# A minibinder for an archaeal MobA-like NTP transferase domain

The binder covered a largely loop-built surface of an archaeal MobA-like NTP transferase domain-containing protein. Aromatic and proline rings lay across this surface, with charged helical residues alongside. All structures and outcomes described here came from computer prediction, and none was confirmed by experiment.

Target sequence: MTTVLLLAGGESSRMGTDKAQMHGGVQRLQKVAKSCGIKDIIVLCGEQERRSMFQGKVWSDPPFCNNLSEVIQWAFKEIDGPIQMICCDAFQLEVDGLQQLLLSKGAVPLDEQRIRQPLLANCPEGFELGESDGSVASLFSHLPSLDMGSKANQMKNFNLPSDDSFQ

Starting binder, 82 residues: SMSDAEIDALASRFAAKYIDWVEDMRRHDPEAGGAPVGNATEEERAAWLEDRLRRYLRGKVTERDFRQILRLVLQKLRRHRQ

Predicted structure:
Amino acid sequence: MTTVLLLAGGESSRMGTDKAQMHGGVQRLQKVAKSCGIKDIIVLCGEQERRSMFQGKVWSDPPFCNNLSEVIQWAFKEIDGPIQMICCDAFQLEVDGLQQLLLSKGAVPLDEQRIRQPLLANCPEGFELGESDGSVASLFSHLPSLDMGSKANQMKNFNLPSDDSFQ
Amino acid sequence: SMSDAEIDALASRFAAKYIDWVEDMRRHDPEAGGAPVGNATEEERAAWLEDRLRRYLRGKVTERDFRQILRLVLQKLRRHRQ
Repeated sequence: MTTVLLLAGGESSRMGTDKAQMHGGVQRLQKVAKSCGIKDIIVLCGEQERRSMFQGKVWSDPPFCNNLSEVIQWAFKEIDGPIQMICCDAFQLEVDGLQQLLLSKGAVPLDEQRIRQPLLANCPEGFELGESDGSVASLFSHLPSLDMGSKANQMKNFNLPSDDSFQ
Repeated sequence: SMSDAEIDALASRFAAKYIDWVEDMRRHDPEAGGAPVGNATEEERAAWLEDRLRRYLRGKVTERDFRQILRLVLQKLRRHRQ
């Protein structure tokens, strides 16, 4: 039984625009996942005060984590079985794109620019995270890339400028 | 090095921070009977916490003081669970 881990933590709130509330927000993505037959959805809300923004099963970040990579490492120890990652700024993700990811046997999807999107990784039963260098990408570096074909536009990550590693 | 009082105060703050988070997670579990924090064993959570605190305190305390802080944190967590 696949668990969806929906990342809704809050760097976007720093800019007065919360990605978790944009384009139907986390609620839209929960509906997309439910339409794919997912019964277990966990929303990682970030800080505890953000919990009230979301419905369903919501986890806040554990204490003493320094970055998202460490929060993901914690979450993966607490979840049994296959995990499908979803980021809250996957504004174009739809049922058919998510179904394609769920049918993969472990992969990181490529977007239209053929860039790996590790926050949409499909992680099979028995998957173990890779060695962390502090980045989220390092955790999934051993998973193959998946060409999404006509659904590659659904893999787009709408980063805010402050989140851009473009430096 | 830290005094015993400084060590106890720090351990109390860390234990309180962890307890507050666990209780918040438990309080908001929408499923009756479900595990509020998932499936990790107590030993796995203790090992996780040791690793987190070691990284958090790196370069700030001696190994001796770290061991005392960790011991007290785990002790305070055990007492809370009873």

The target's loop from Lys57 to Asn66, together with its helical Trp74, met the binder's first two helices. Salt bridges reached the target's Arg51, Glu70 and Glu78. Each step mutated the best binder so far, called the reference, and was compared with it.

## The surroundings of target Phe64

Step 1 changed Phe14 to Leu and Tyr18 to Phe in the binder's first helix. The variant was predicted to bind about as well as the starting design, which remained the reference. Leu14 still lay against the target's Phe64, and Phe18 against its Pro63. Nonpolar contact apparently survived without the ring at 14 or the hydroxyl at 18.

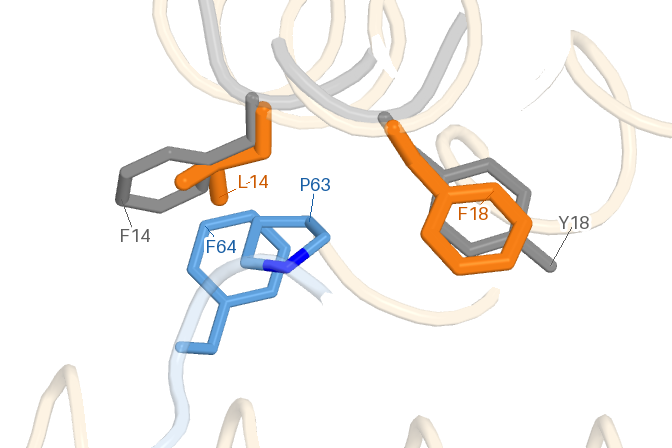
Phe14 to Leu and Tyr18 to Phe beside target Pro63 and Phe64, with old side chains gray, new ones orange and target residues blue. Only one of the repeated predictions is pictured each time, with dashes for its possible hydrogen bonds; only those that persist from model to model count as bonds in the text.

Step 2 changed Leu53 to Trp in the binder's second helix. In brief, predicted binding was far worse. Leucine had rested on the target's Phe64, but tryptophan made no lasting target contact, and binder Phe14 and Tyr56 also left that ring. Binder Trp48 reached Phe64 and Arg55 paired with target Glu70, without making up the loss.

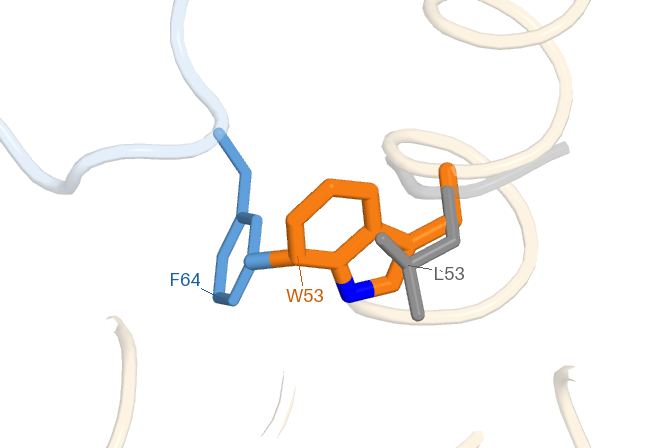
Leu53 to Trp beside target Phe64.

Step 3 changed binder Leu53 to Tyr. Against the reference, this variant lost heavily on predicted affinity. Positions 14, 53 and 56 again parted from the target's Phe64, and binder Trp48 left target Pro62. Both aromatic replacements seemed to fit poorly where leucine had sat.

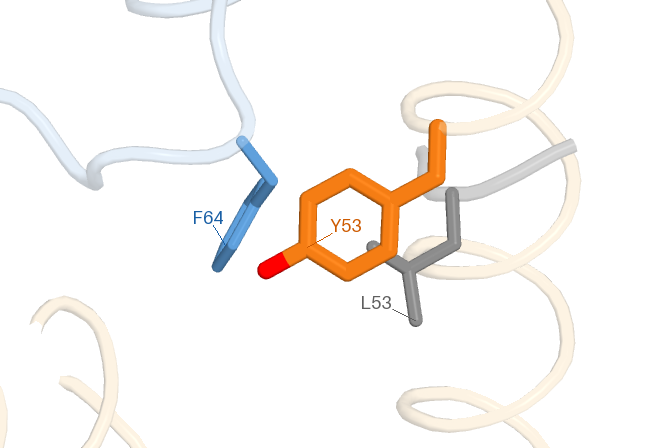
Leu53 to Tyr beside target Phe64.

Step 4 combined Leu49 to Thr with Arg55 to Lys in the same helix. Computed binding was greatly weakened. Lys55 formed a salt bridge with the target's Glu70, which arginine had only grazed. However, the smaller, more polar Thr49 lost leucine's contact with target Phe64, and binder Leu53 and Tyr56 lost theirs too. Disrupted packing was the likelier cause, although neither mutation was tried alone.

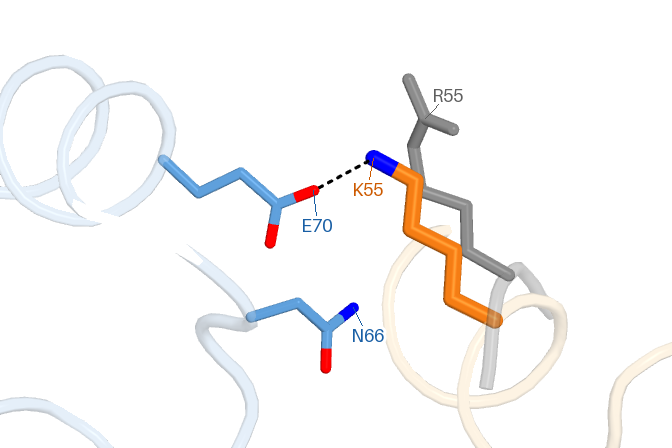
Arg55 to Lys near target Asn66 and Glu70.

Step 5 changed binder Leu53 to Lys. Applied to the reference, this strongly disfavored binding in the model. Lysine found no stable partner on the target, while binder Trp48 left target Pro62 and Tyr56 left Phe64. Taken together, the three replacements suggested that position 53 needed a compact, nonpolar side chain.

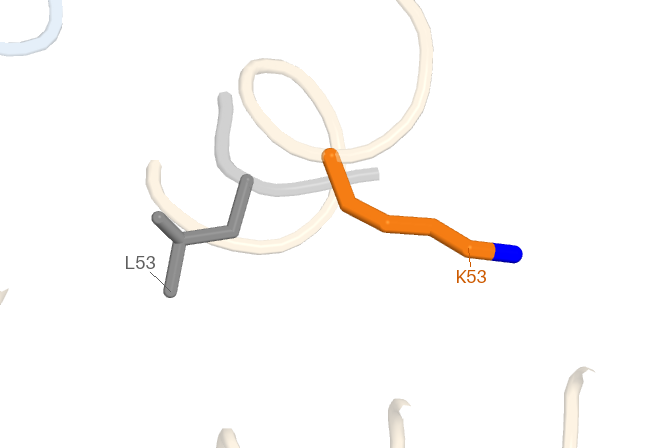
Leu53 to Lys, with the old binder laid onto the new pose and no target residue near enough to draw.

Step 6 changed Tyr56 to Asn, also in the second helix. The variant was predicted to bind better and became the reference. Tyrosine had leaned on the target's Phe64, whereas asparagine hydrogen-bonded to that residue's backbone. Either the new bond or the removal of a bulky ring could have helped.

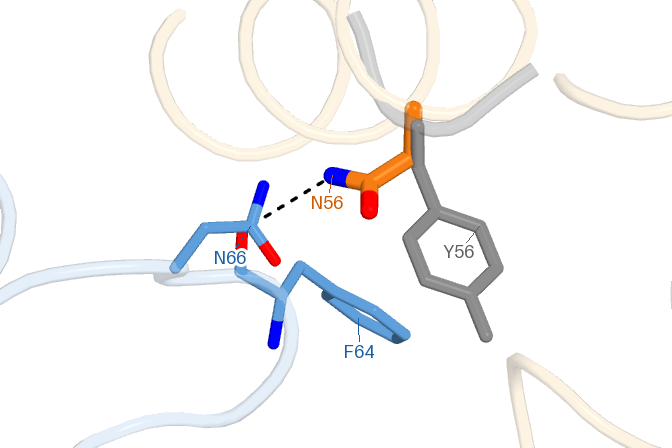
Tyr56 to Asn beside target Phe64 and Asn66.

## Target Arg51 and the Lys57–Asn66 loop

Step 7 changed Asp24 to Leu and His28 to Glu in the binder's first helix. The predicted effect was, in a word, worse, and the pair was dropped. Leu24 kept contact with the target's Gln48 but reached Arg51 through a backbone hydrogen bond in place of a salt bridge. His28 had packed against and hydrogen-bonded to Arg51, while Glu28 hardly met it despite its complementary charge. The looser hold on this arginine may have outweighed packing gained elsewhere.

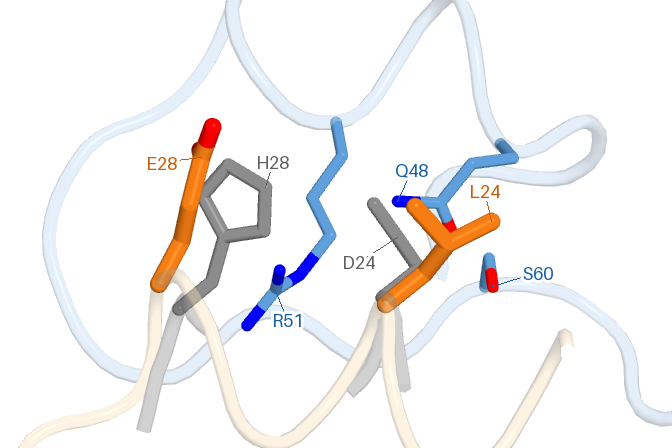
Asp24 to Leu and His28 to Glu near target Gln48, Arg51 and Ser60.

Step 8 changed Trp21 to Ser in the first helix and Asp29 to Tyr in the following loop. The variant fell far behind the reference on predicted affinity, and could not be placed reliably on the target. Trp21 had packed against the target's Asp61, Pro62, Pro63 and Trp74 and hydrogen-bonded to Ser60 and Asp61. Asp29 had merely brushed target Lys57. Losing the large indole ring was the more plausible explanation, though Tyr29 could have contributed.

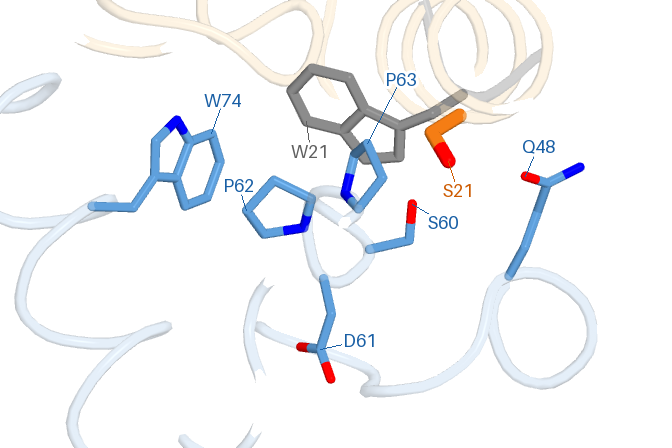
Trp21 to Ser, with the variant laid onto the earlier pose, among target Gln48, Ser60, Asp61, Pro62, Pro63 and Trp74.

Step 9 paired Ala15 to Leu in the first helix with Asn56 to Lys. Modelled binding was much weakened relative to the reference. Position 15 made no sustained target contact in either form. Lys56 gave up the bond to the target's Phe64 backbone and only skimmed Asn66. Binder Tyr18 also left Phe64, and Asn39 loosened from target Glu78 and Asp80, a wider disturbance that could not be assigned to either mutation.

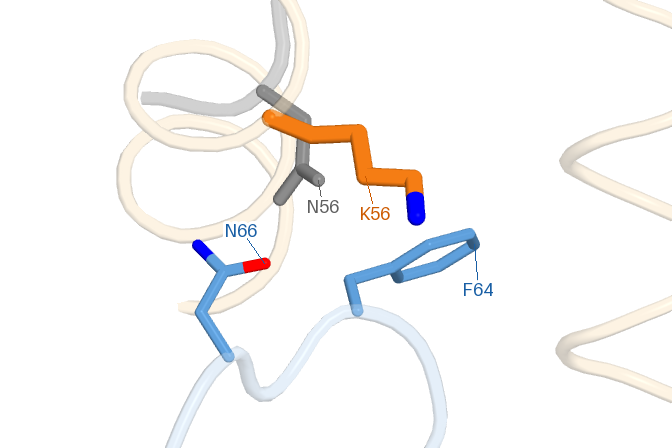
Asn56 to Lys near target Phe64 and Asn66.

Step 10 changed Asp29 to Asn in the binder's loop. This was predicted to be neutral for binding and was not kept. Unlike a carboxylate, an amide can donate a hydrogen bond, and Asn29 bonded to the backbone of target Val58. The added bond brought no evident benefit.

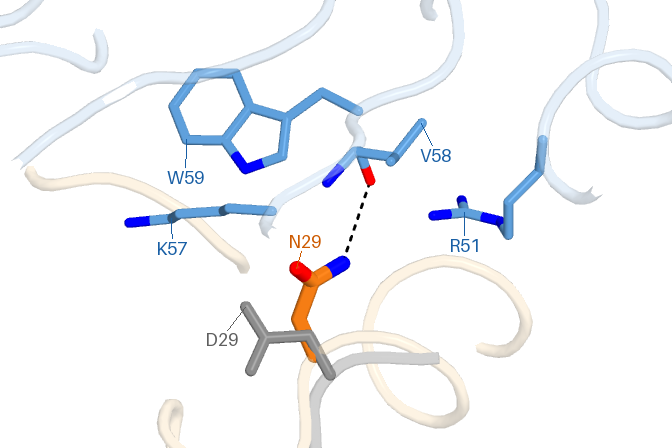
Asp29 to Asn near target Arg51, Lys57, Val58 and Trp59.

## The edge at target Glu78

Step 11 changed Gly38 to Trp in the binder's loop and Arg45 to Asn in its second helix. The variant was expected to bind about the same, so the reference stood. Trp38 lay against the target's Glu78, which glycine had scarcely reached, but Asn45 lost arginine's salt bridge to it. Binder Asn39 also lost contacts with target Glu78 and Asp80. Gains and losses may have cancelled.

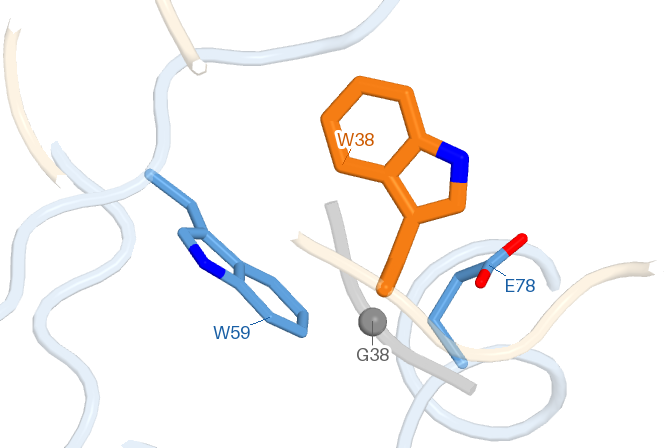
Gly38 to Trp beside target Trp59 and Glu78.

## The faces of the two binding helices

Step 12 changed Lys17 to Leu and Asp24 to Asn in the binder's first helix. The predicted verdict was neutral, and neither was retained. Leu17 kept lysine's contact with target Phe64 but not with Pro63. Asn24 replaced the salt bridge to target Arg51 with hydrogen bonding, suggesting that a polar group could serve there without a charge.

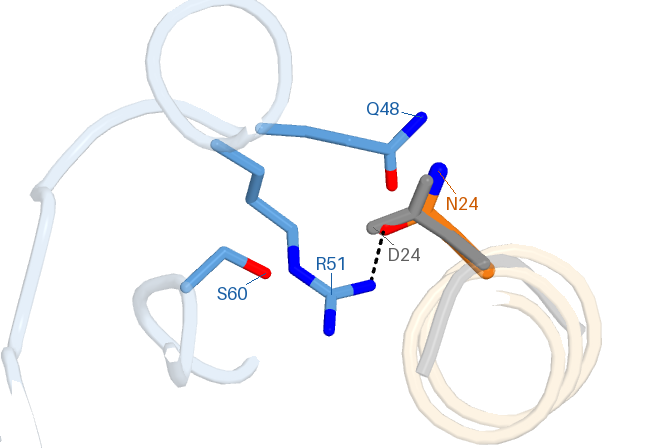
Asp24 to Asn near target Gln48, Arg51 and Ser60.

Step 13 changed binder Asn56 to Leu. The variant tied with the reference on predicted affinity and was set aside. Leucine made no hydrogen bond and only glanced off the target's Phe64. The gain in step 6 therefore probably owed more to removing tyrosine than to asparagine's bond.

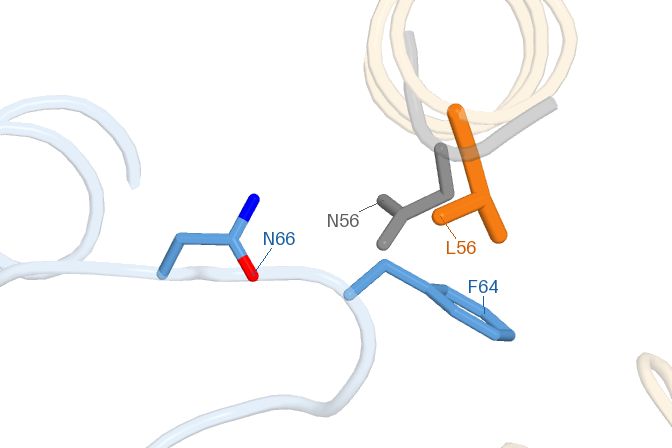
Asn56 to Leu near target Phe64 and Asn66.

Step 14 changed Phe14 to His in the binder's first helix and Leu70 to Ile in its third. Computed binding improved, and both mutations entered the reference. His14 packed on the target's Phe64 as phenylalanine had, while binder position 70 had no regular target contact before or after. Binder Asn56 gained a hydrogen bond to target Asn66, but that bond had also appeared in step 11 without a net gain. The contacts left the improvement largely unexplained.

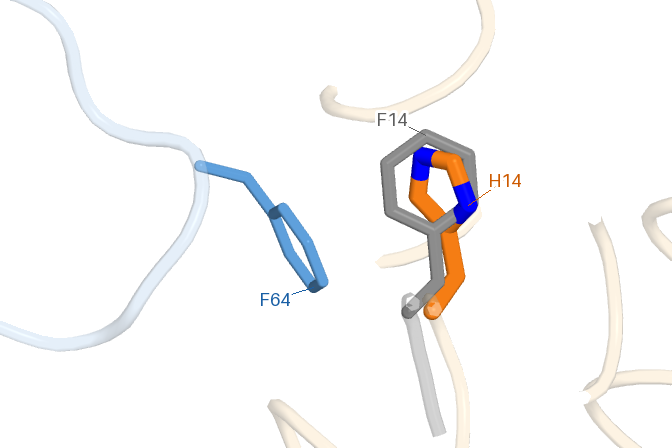
Phe14 to His beside target Phe64.

## The binder's loop and the Asp20 flank

Step 15 tried Asp29 to Asn on the updated reference. The mutation was again neutral for predicted binding and was not kept. This time asparagine made only faint contact with the target's Arg51, Lys57, Val58 and Trp59.

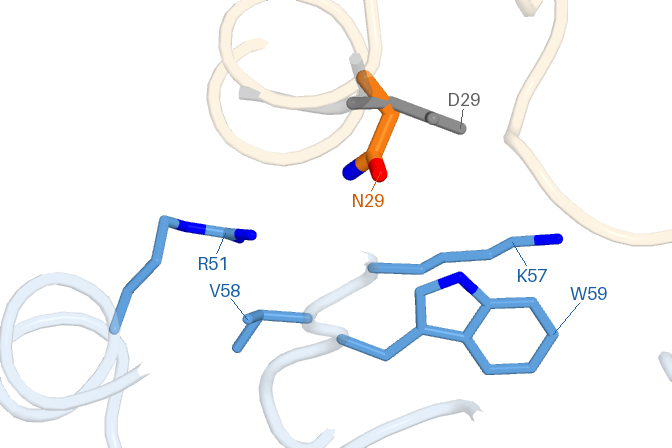
Asp29 to Asn among target Arg51, Lys57, Val58 and Trp59.

Step 16 combined Asp29 to Asn with Ala32 to Pro in the same loop. The variant was predicted to bind better and became the reference. Asn29 hydrogen-bonded to the target's Val58 backbone, while Pro32, like alanine, had no consistent target contact. Since Asn29 alone had been neutral, the gain depended on proline, by itself or in partnership. Its ring restricts the backbone and may have held the loop in a suitable shape.

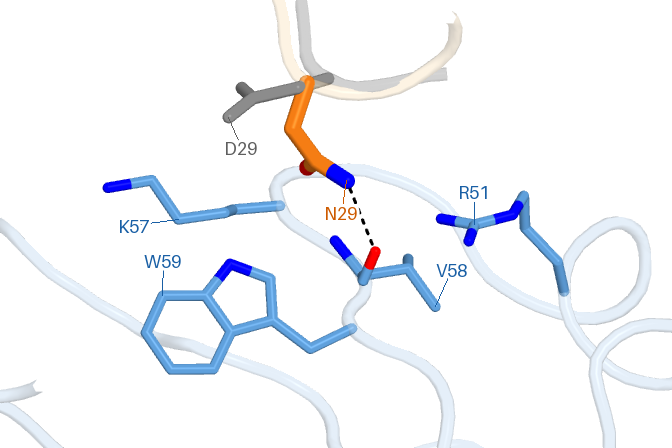
Asp29 to Asn, from the variant that also carried Ala32 to Pro, near target Arg51, Lys57, Val58 and Trp59.

Step 17 changed Asp20 to Glu in the binder's first helix. Predicted binding was, in short, unchanged, and aspartate stayed. Both acids lay at the fringe of the target's Gln48, so the extra length added no real contact.

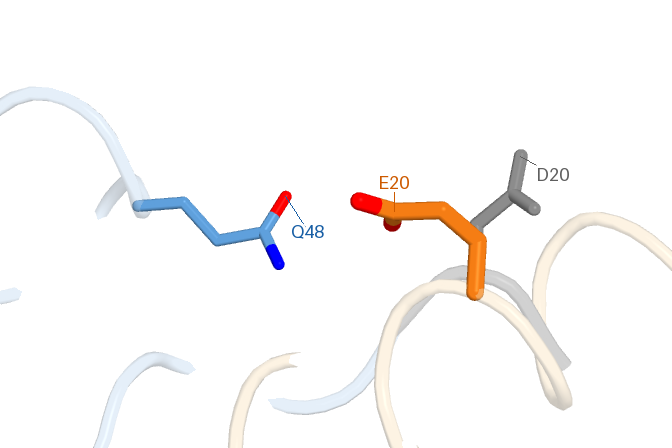
Asp20 to Glu near target Gln48.

## What the target's surface favored

The best design came from step 16 and carried Phe14 to His, Asp29 to Asn, Ala32 to Pro, Tyr56 to Asn and Leu70 to Ile. It was predicted to bind far better than the starting design, with a confidently modelled interface.

Final binder: SMSDAEIDALASRHAAKYIDWVEDMRRHNPEPGGAPVGNATEEERAAWLEDRLRRNLRGKVTERDFRQIIRLVLQKLRRHRQ

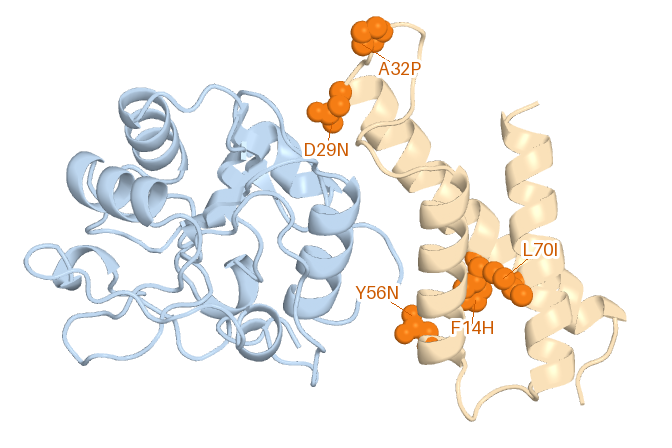
The final complex, with the target pale blue, the binder pale orange and side chains that differ from the start as orange spheres.

The predictions favored a core of rings and compact nonpolar side chains. Binder Trp21 and Trp48 met the target's Pro62 and Trp74, and Met25 covered Trp59 and Trp74. Binder Leu49 and Leu53 lay on target Phe64, joined by His14, Lys17, Tyr18 and Arg52. At binder position 56, asparagine or leucine suited the site better than tyrosine.

Around this core, the predictions favored polar partners: binder Asp24 and His28 for target Arg51, Arg52 for Glu70, and Asn39, the Ala40 backbone and Arg45 for Glu78. Asparagine was tolerated at 24, and Asn29 paid off when accompanied by Pro32.

The clearest changes to avoid were large aromatics or lysine at binder position 53. Paired mutations also cautioned against shrinking Trp21 or Leu49, placing lysine at 56, or replacing Asp24 and His28 together. In these models, an extra salt bridge did not compensate for lost packing around the target's Phe64.